# Antibody variants against a ribonuclease P protein

The target was the protein component of ribonuclease P from Ignavibacteria, part of the enzyme that trims precursor tRNAs. The site was a mostly helical surface with an adjoining loop, mixing charged, polar and hydrophobic side chains.

Target sequence: MLVLKSFGLSKSERIKKKNEISRLFNSGKRIYSNSRKLKAIFCFGEYDSGTIKIVTAVHKKAGNAVWRNRVKRLLRVSYRLNKKILTDIVKEKTLLIMISPNSINKKNKPKLNLDYVQLDVIELLEKIKKQILIENENGGKN

Starting antibody Fv: VH: QVQLVQSGAEVKKPGSSVKVSCKASGYALEDYNLHWVRQAPGQGLEWIGYINPNDGDAEYNQKFKDKATITADESTNTAYMELSSLRSEDTAVYYCARLSYPSDYWGQGTLVTVSS VL: DIQMTQSPSTLSASVGDRVTITCSASSSHLKFHWYQQKPGKAPKLLIYTASNLASGVPARFSGSGSGTEFTLTISSLQPDDFATYYCHQQSGGLFTFGQGTKVEVK

Predicted complex (target, then binder):
């Protein structure tokens, strides 16, 4: 139990506001890991000191509560371990990210671990980084 | 405080088998695959395979499919690799490893010597 | 079977030198990593997914590349860096190490 607390996200790193979630669904860019095991939606919010906020979302049809909560934890831990990929390049606006399973569910992967998802999370973060750098190079402000 | 502690060195005759253990501490074995890697004297690293301790699924390098069997016992937080039909070419240091990011963890290695 | 070829096999260098090691893979779309090993010790991760530094790895180490060609660079070699370096790939559920590059004192 203490190990799980050490991998938790701080209050400022979580998407809690309804308007931030709405912005993700209305304006967010959708990306997939190459294996298509995972997907993400990301967009910029208001100007802030380079804050990154995430939410992990798992559809109720993907599995029971125990399975869904484990997936959420593994995705959050994977992000926390690898967030440096993005923190060095997010300067002015808040970056909002939703990370979700795509092709995986309890039926096809009833028992999964961090190694099953972590490289796909890293890949999603690298794709987000690439899109941010491309937009910055083209003179866009986010 | 993640630690992988392997069983001690073994001297074996050709044709016999050996079982190397790897006891994990400081993390939940179920959260990570556990890999086996060998290194013959003066040679490079060869990946043997891994196990997912949650479901007992193992994946193997094709070279080792008929040589190695990887298992895990969650109740003792220990993984095992058994090598069968040993030959002198199987003389090597055998490592267990958690090949994770951004930090990896390796056992101290187990020397298996196969000689007549 | 994915084959990994490192170049050079052995490299003689002095403290302060810029060191470059390359690794070629027989196919693309790989997740690519670098490991360091000192005599009598287990390997340790240096770089994962081509360019991300592992925990505790000094900034003088860097990685680059894509497709089938990947490079490890040490910007200014230190005494602690004389070691053998392995490229390593992950594809699907399969893993392969390169043959290694020994960096030794000139």
């Amino acid at each position: 139990m203490l190990v799980l607390k050490s991998f938790g996200l701080s209050k400022s790193e979580r998407i809690k506001k309804k308007n931030e979630i709405s912005r993700l669904f209305n304006s967010g860019k959708r990306i997939y890991s190459n294996s298509r095991k995972l997907k993400a939606i990301f967009c910029f919010g208001e100007y802030d000191s380079g804050t990154i906020k995430i939410v992990t979302a798992v559809h109720k049809k993907a599995g029971n509560a125990v399975w869904r909560n484990r997936v959420k934890r593994l995705l959050r831990v994977s992000y926390r371990l690898n967030k440096k990929i993005l923190t060095d390049i997010v300067k002015e606006k808040t970056l909002l990210i939703m990370i979700s399973p795509n092709s995986i569910n309890k039926k096809n992967k009833p028992k999964l671990n961090l190694d099953y998802v972590q490289l796909d999370v890293i890949e999603l973060l690298e794709k987000i980084k690439k899109q941010i750098l491309i937009e910055n190079e083209n003179g866009g402000k986010n | 405080q993640v630690q992988l502690v392997q069983s001690g060195a073994e001297v074996k005759k050709p044709g016999s088998s050996v079982k190397v253990s790897c006891k994990a501490s400081g993390y939940a074995l179920e959260d990570y695959n556990l890999h086996w890697v060998r290194q013959a004297p003066g040679q490079g690293l060869e990946w043997i395979g891994y196990i997912n301790p949650n479901d007992g699924d193992a994946e193997y390098n094709q070279k080792f499919k008929d040589k190695a069997t990887i298992t895990a016992d969650e109740s003792t937080n220990t993984a095992y690799m058994e090598l069968s039909s040993l030959r002198s070419e199987d003389t090597a240091v055998y490592y267990c490893a958690r090949l994770s990011y951004p930090s990896d963890y390796w056992g101290q290695g187990t020397l298996v010597t196969v000689s007549s | 079977d994915i084959q990994m070829t490192q170049s050079p096999s052995t490299l003689s260098a002095s403290v302060g030198d810029r060191v470059t090691i390359t690794c070629s893979a027989s196919s693309s779309h790989l997740k690519f990593h670098w490991y360091q090993q000192k005599p009598g010790k287990a390997p340790k991760l240096l770089i994962y997914t081509a360019s991300n530094l592992a925990s505790g790895v000094p900034a003088r180490f860097s990685g680059s590349g894509s497709g089938t060609e990947f490079t490890l660079t040490i910007s200014s070699l230190q005494p602690d860096d004389f070691a053998t370096y392995y490229c390593h790939q992950q594809s699907g559920g399969l893993f392969t190490f390169g043959q290694g590059t020994k960096v030794e004192v000139k």

All structures and binding effects described here were computed, and none was measured. Heavy-chain residues carry the prefix H:, light-chain residues carry L:, and target residues have no prefix. Numbering is sequential along each chain.

In the starting model, CDR-H1 and CDR-H2 faced R70 and the stretch from K109 to D115. CDR-H3 lay against L81, Q118 and L119, while the light chain reached N82, I85, L119, I122, E123 and E126. Each variant was compared with the working design, the best found up to that point.

## H:N33R

H:N33R greatly reduced predicted binding. The CDR-H1 asparagine had hydrogen-bonded to N113 and rested against D115, with a backbone hydrogen bond there too. The arginine variant could not be placed reliably on the target. Although D115 offered an opposite charge, the long side chain may not have fitted this close polar contact.

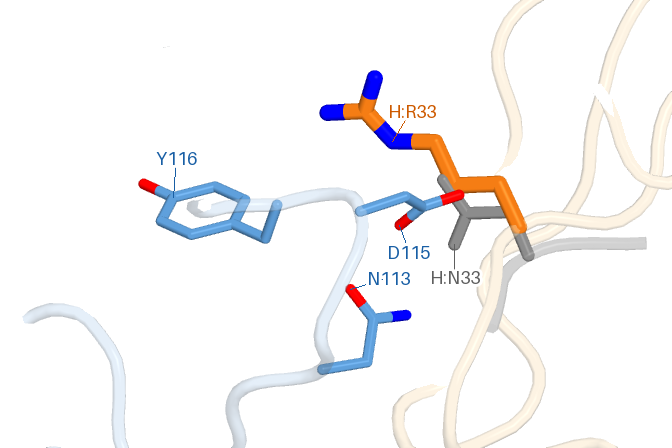
H:N33R near N113, D115 and Y116, with the old side chain in gray, the new one in orange and target residues in blue. Here and below, any dashes link polar atoms that lie close in one sampled model; the text goes by what most predictions agree on, which may be fewer bonds.

## H:Y101G

Predicted binding was reduced by H:Y101G in CDR-H3. The tyrosine had lain against Q118 and L119 and made a backbone hydrogen bond to Q118, whereas glycine only grazed them. H:S100 gained a hydrogen bond to D115, but those from L:Y48 to N82 and L:T49 to E126 disappeared. Removing the ring probably left this patch poorly covered.

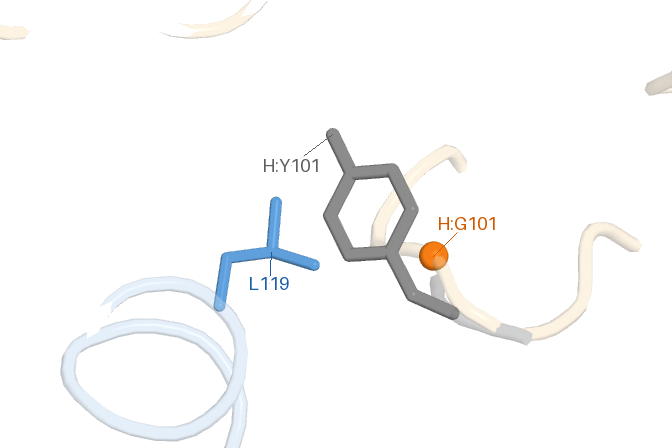
H:Y101G beside L119, with the old binder laid onto the new pose.

## H:Y101G and L:Q90Y

Combining H:Y101G with L:Q90Y was expected to hurt binding severely. Both original residues had touched L119, and the variant had no dependable bound structure. Because the glycine alone had cost less, the new CDR-L3 tyrosine appeared to add harm in this setting.

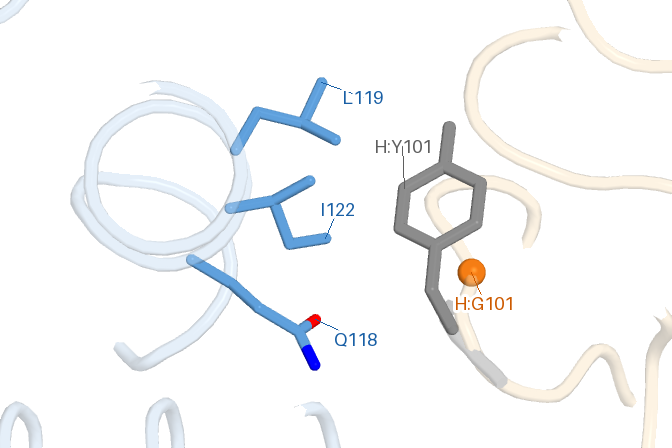
H:Y101G near Q118, L119 and I122, with the variant laid onto the earlier design's pose.

## H:D31Q

With H:D31Q, predicted binding fell sharply. The CDR-H1 aspartate had formed a salt bridge with R70, and its backbone had hydrogen-bonded to that of L114. The variant's placement was uncertain. Glutamine is polar but neutral, so the missing negative charge was a likely cause.

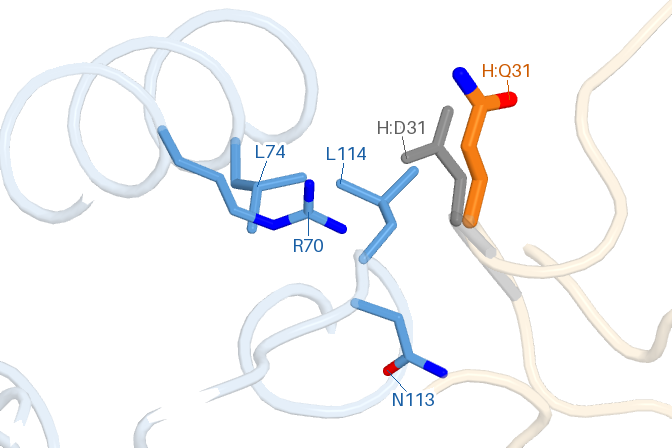
H:D31Q among R70, L74, N113 and L114.

## H:N33Y and L:Q90L

The pair H:N33Y and L:Q90L reduced predicted binding by a wide margin. It replaced the asparagine serving N113 and D115 and the glutamine touching L119, and no trustworthy complex emerged. Leucine could in principle suit L119, but its effect could not be separated from that of the bulky tyrosine.

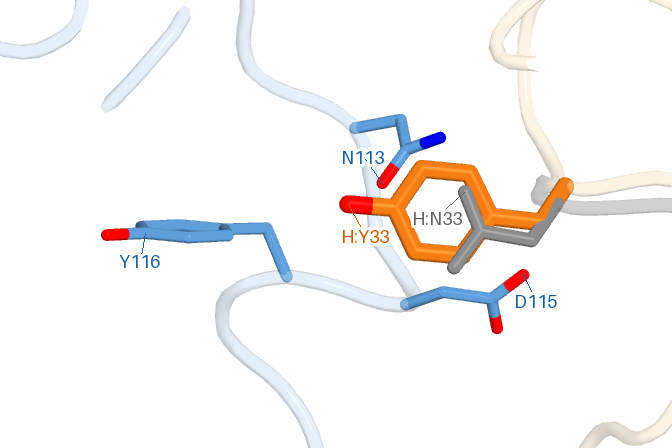
H:N33Y beside N113, D115 and Y116.

## H:N33T

H:N33T was expected to hurt binding badly. No reliable arrangement replaced the asparagine's contacts with N113 and D115. Threonine is small and polar, so excess bulk could not explain every loss at this position. The reach and hydrogen-bonding geometry of the asparagine amide probably mattered.

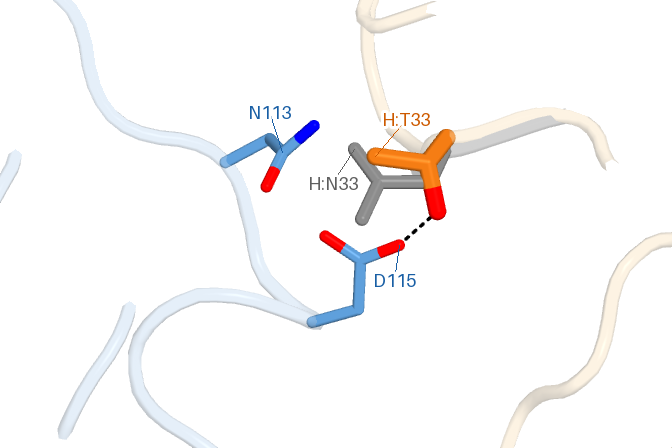
H:N33T beside N113 and D115.

## H:L99H

Predicted binding was essentially unchanged by H:L99H in CDR-H3. Leucine had only brushed D115. The histidine made a backbone hydrogen bond to Q118, and L:H33 came to rest against L119. These added contacts brought no clear benefit, and the change was not kept.

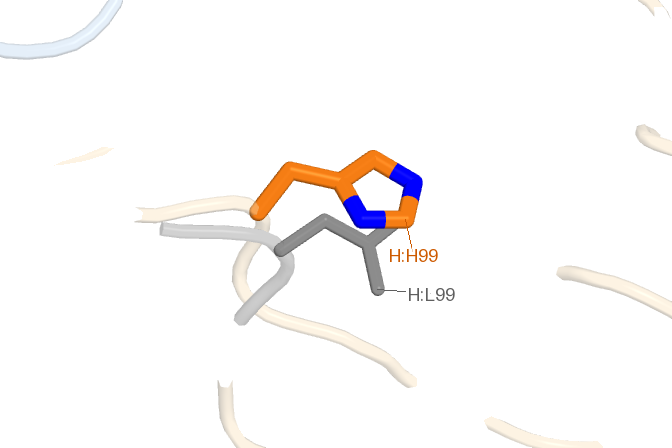
H:L99H, with no target residue close enough to be drawn.

## H:Y32R and L:Y48V

Together, H:Y32R and L:Y48V reduced predicted binding. In CDR-H1, arginine preserved the tyrosine's contact with L114 and D115, adding a salt bridge to D115 and a hydrogen bond to Q118. The framework residue L:Y48 had hydrogen-bonded to N82 and covered I122, but valine scarcely reached L119 and I122. At L119, L:H33 gained contact and L:Q90 lost it. The lost aromatic surface may have outweighed the new polar contacts, though neither change was tried alone.

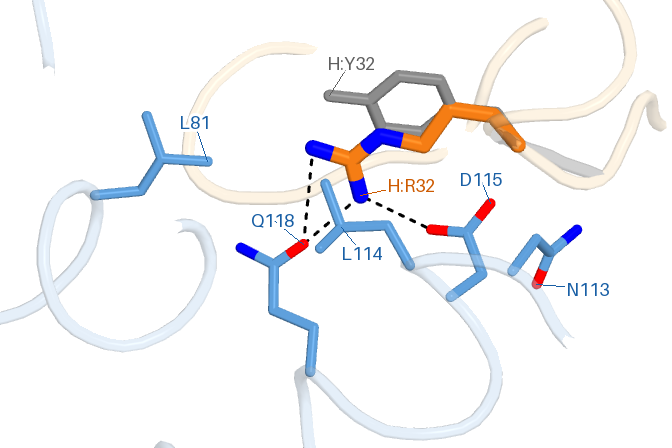
H:Y32R among L81, N113, L114, D115 and Q118.

## H:L99D and H:P102A

A large reduction in predicted binding followed H:L99D with H:P102A. The leucine had been near D115 and the proline had sat against L81, but the variant had no well-defined position on the target. Repulsion from D115 or a loosened CDR-H3 loop could each have contributed.

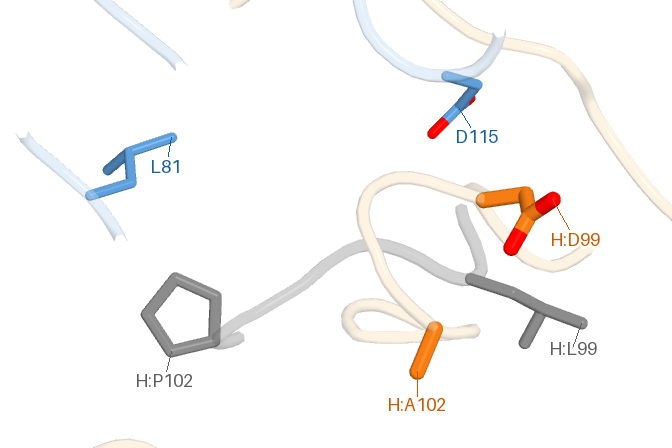
H:P102A and H:L99D near L81 and D115, with the variant laid onto the earlier design's pose.

## H:D31S

H:D31S strongly reduced predicted binding. Serine could not supply the aspartate's salt bridge to R70, and the complex was not modelled with confidence. Both a longer and a shorter neutral residue had now done poorly, suggesting a need for negative charge here.

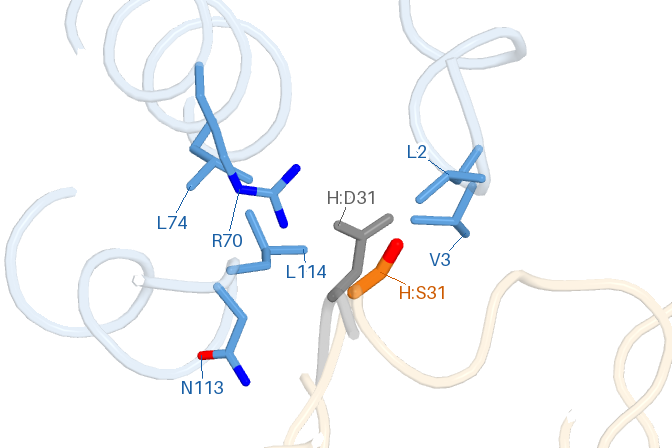
H:D31S with surrounding target residues, including R70, L74, N113 and L114.

## H:L29F

Predicted binding was improved by H:L29F. Neither leucine nor phenylalanine touched the target consistently, so direct contacts did not explain the gain. This CDR-H1 position commonly points into the antibody, where a larger ring may have steadied the loop carrying H:D31 and H:N33. The variant became the working design.

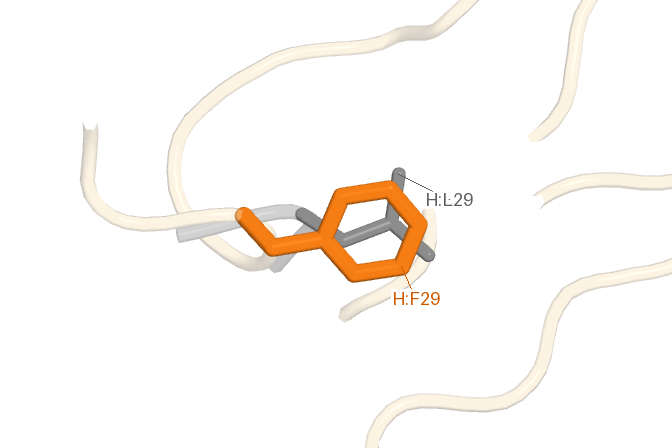
H:L29F, with no target residue near enough to be drawn.

## H:E30T and L:K31E

H:E30T with L:K31E was expected to hurt binding. In CDR-H1, threonine made only marginal contact with R70 and N113, as glutamate had. In CDR-L1, the new glutamate still lay against L119 but lacked the lysine's salt bridge to E123. That loss was the likelier cause, although this pair could not establish it.

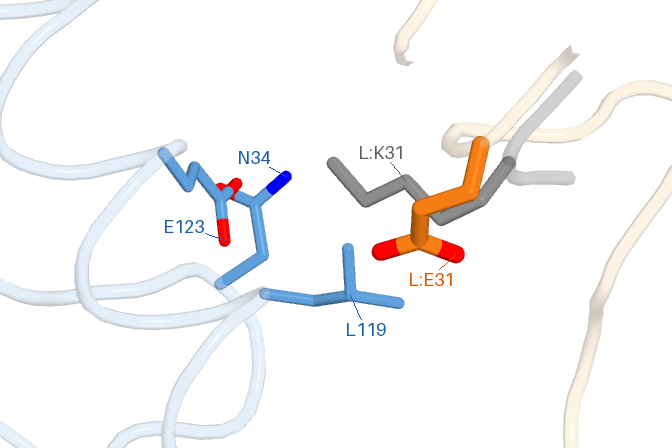
L:K31E near N34, L119 and E123.

## H:N52T and H:Y101R

Introducing H:N52T and H:Y101R reduced predicted binding. The CDR-H2 asparagine had hydrogen-bonded to N113, which threonine hardly reached. In the working design, H:Y101 covered Q118, L119 and I122 and made its backbone hydrogen bond to Q118, while arginine retained only the L119 contact. Either loss could have been responsible.

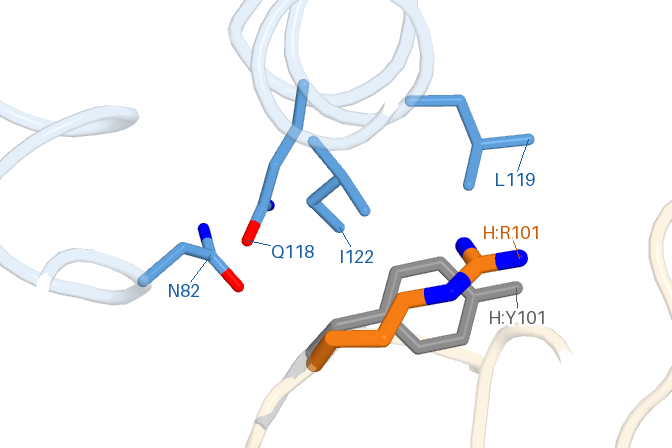
H:Y101R among N82, Q118, L119 and I122.

## L:K31E

On its own, L:K31E greatly reduced predicted binding. Lysine had rested against L119 and paired with E123. Glutamate lost both interactions and put a negative charge close to E123, probably turning attraction into repulsion. The contacts did not clearly explain why the loss had been milder alongside H:E30T.

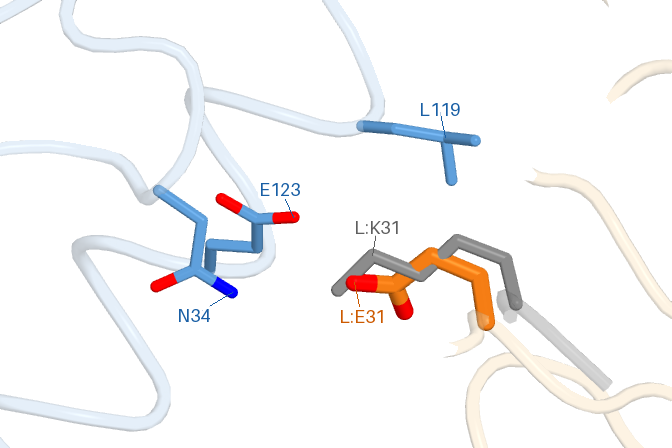
L:K31E with N34, L119 and E123 of the target.

## H:Y27I and H:Y101R

Predicted binding was much reduced by H:Y27I with H:Y101R. Neither residue at H:27 made lasting contact with the target. The arginine kept the backbone hydrogen bond to Q118 but lost the tyrosine's close fit against Q118, L119 and I122. A flexible, charged chain may be a poor substitute for a ring there, though an indirect effect of H:Y27I on CDR-H1 remained possible.

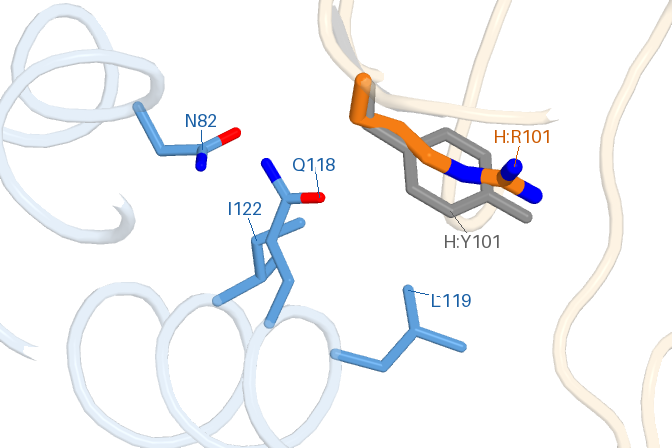
H:Y101R near N82, Q118, L119 and I122.

## H:N54A and L:N52Y

H:N54A together with L:N52Y improved predicted binding. In the working design, H:N54 had hydrogen-bonded to the backbone of L112, whereas alanine only skimmed R70 and K111. In CDR-L2, tyrosine preserved the asparagine's contact with I85 and hydrogen bond to E126, and also lay against E126.

Elsewhere, H:E30 gained a backbone hydrogen bond to R70, and H:N52 bonded to the backbone of K111. The hydrogen bonds from L:Y48 to N82 and L:T49 to E126 were lost. A ring with a hydroxyl plausibly suited the mixed I85 and E126 surface, but neither change could be credited alone. Both joined H:L29F in the working design.

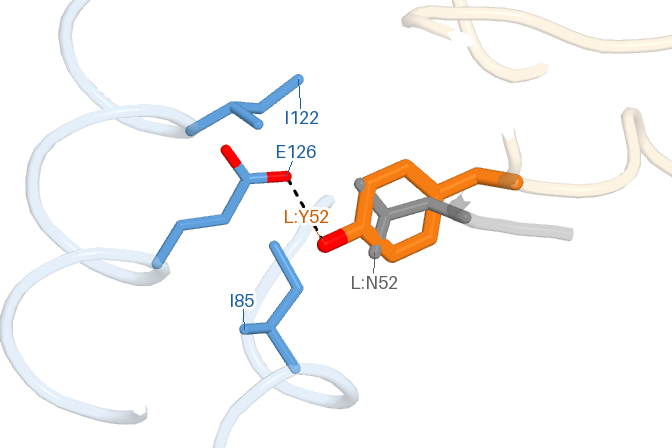
L:N52Y beside I85, I122 and E126.

## L:K31E and L:L94R

The combination of L:K31E and L:L94R was expected to hurt binding. Lysine had lain against L119 and E123 and formed a salt bridge with the latter. Glutamate kept the L119 contact but again brought like charges together. In CDR-L3, neither leucine nor arginine engaged the target consistently, so the added positive charge did not replace the salt bridge.

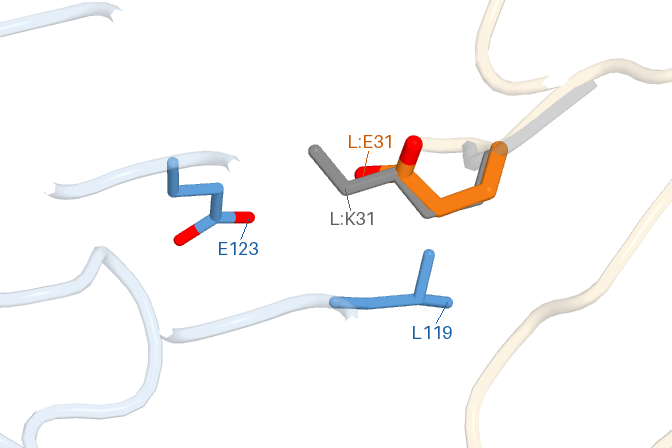
L:K31E beside L119 and E123.

## The resulting design

The best design overall carried H:L29F, H:N54A and L:N52Y. Its predicted binding was greatly improved over the start, and its interface was modelled with confidence.

Final sequence: VH: QVQLVQSGAEVKKPGSSVKVSCKASGYAFEDYNLHWVRQAPGQGLEWIGYINPADGDAEYNQKFKDKATITADESTNTAYMELSSLRSEDTAVYYCARLSYPSDYWGQGTLVTVSS VL: DIQMTQSPSTLSASVGDRVTITCSASSSHLKFHWYQQKPGKAPKLLIYTASYLASGVPARFSGSGSGTEFTLTISSLQPDDFATYYCHQQSGGLFTFGQGTKVEVK

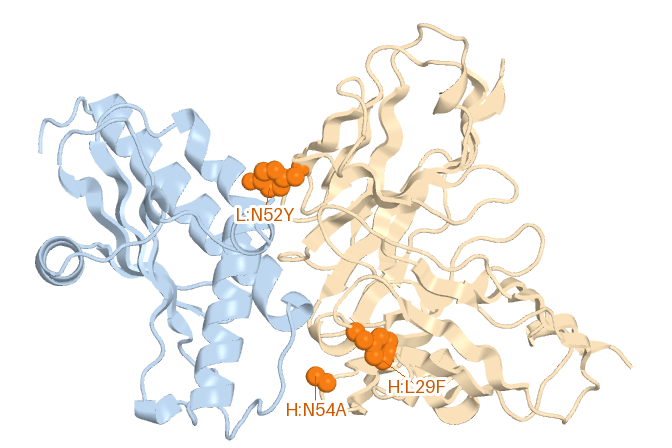
The whole final complex, with the target in pale blue, the binder in pale orange and side chains that differ from the start as orange spheres.

## What the predictions favored

The predictions favored opposite charges at both sides of the site: aspartate at H:31, which paired with R70 and R73 in the final model, and lysine at L:31 facing E123. Between them, they favored asparagine at H:33 for N113 and D115, and a tyrosine ring at H:101 over Q118 and L119.

Less directly supported were asparagine at H:52 for K111 and N113, proline at H:102 against L81, and tyrosines at H:32 and L:48 covering L114 and I122. These were only replaced in pairs. Phenylalanine at H:29 was expected to help without touching the target, while tyrosine at L:52 and alanine at H:54 were favored as a combination.

The predictions argued against neutralizing H:31, placing an acid beside E123, stripping the ring from H:101, or exchanging H:N33 for either a bulky residue or threonine. Extra hydrogen bonds and salt bridges were not in themselves enough to improve predicted binding.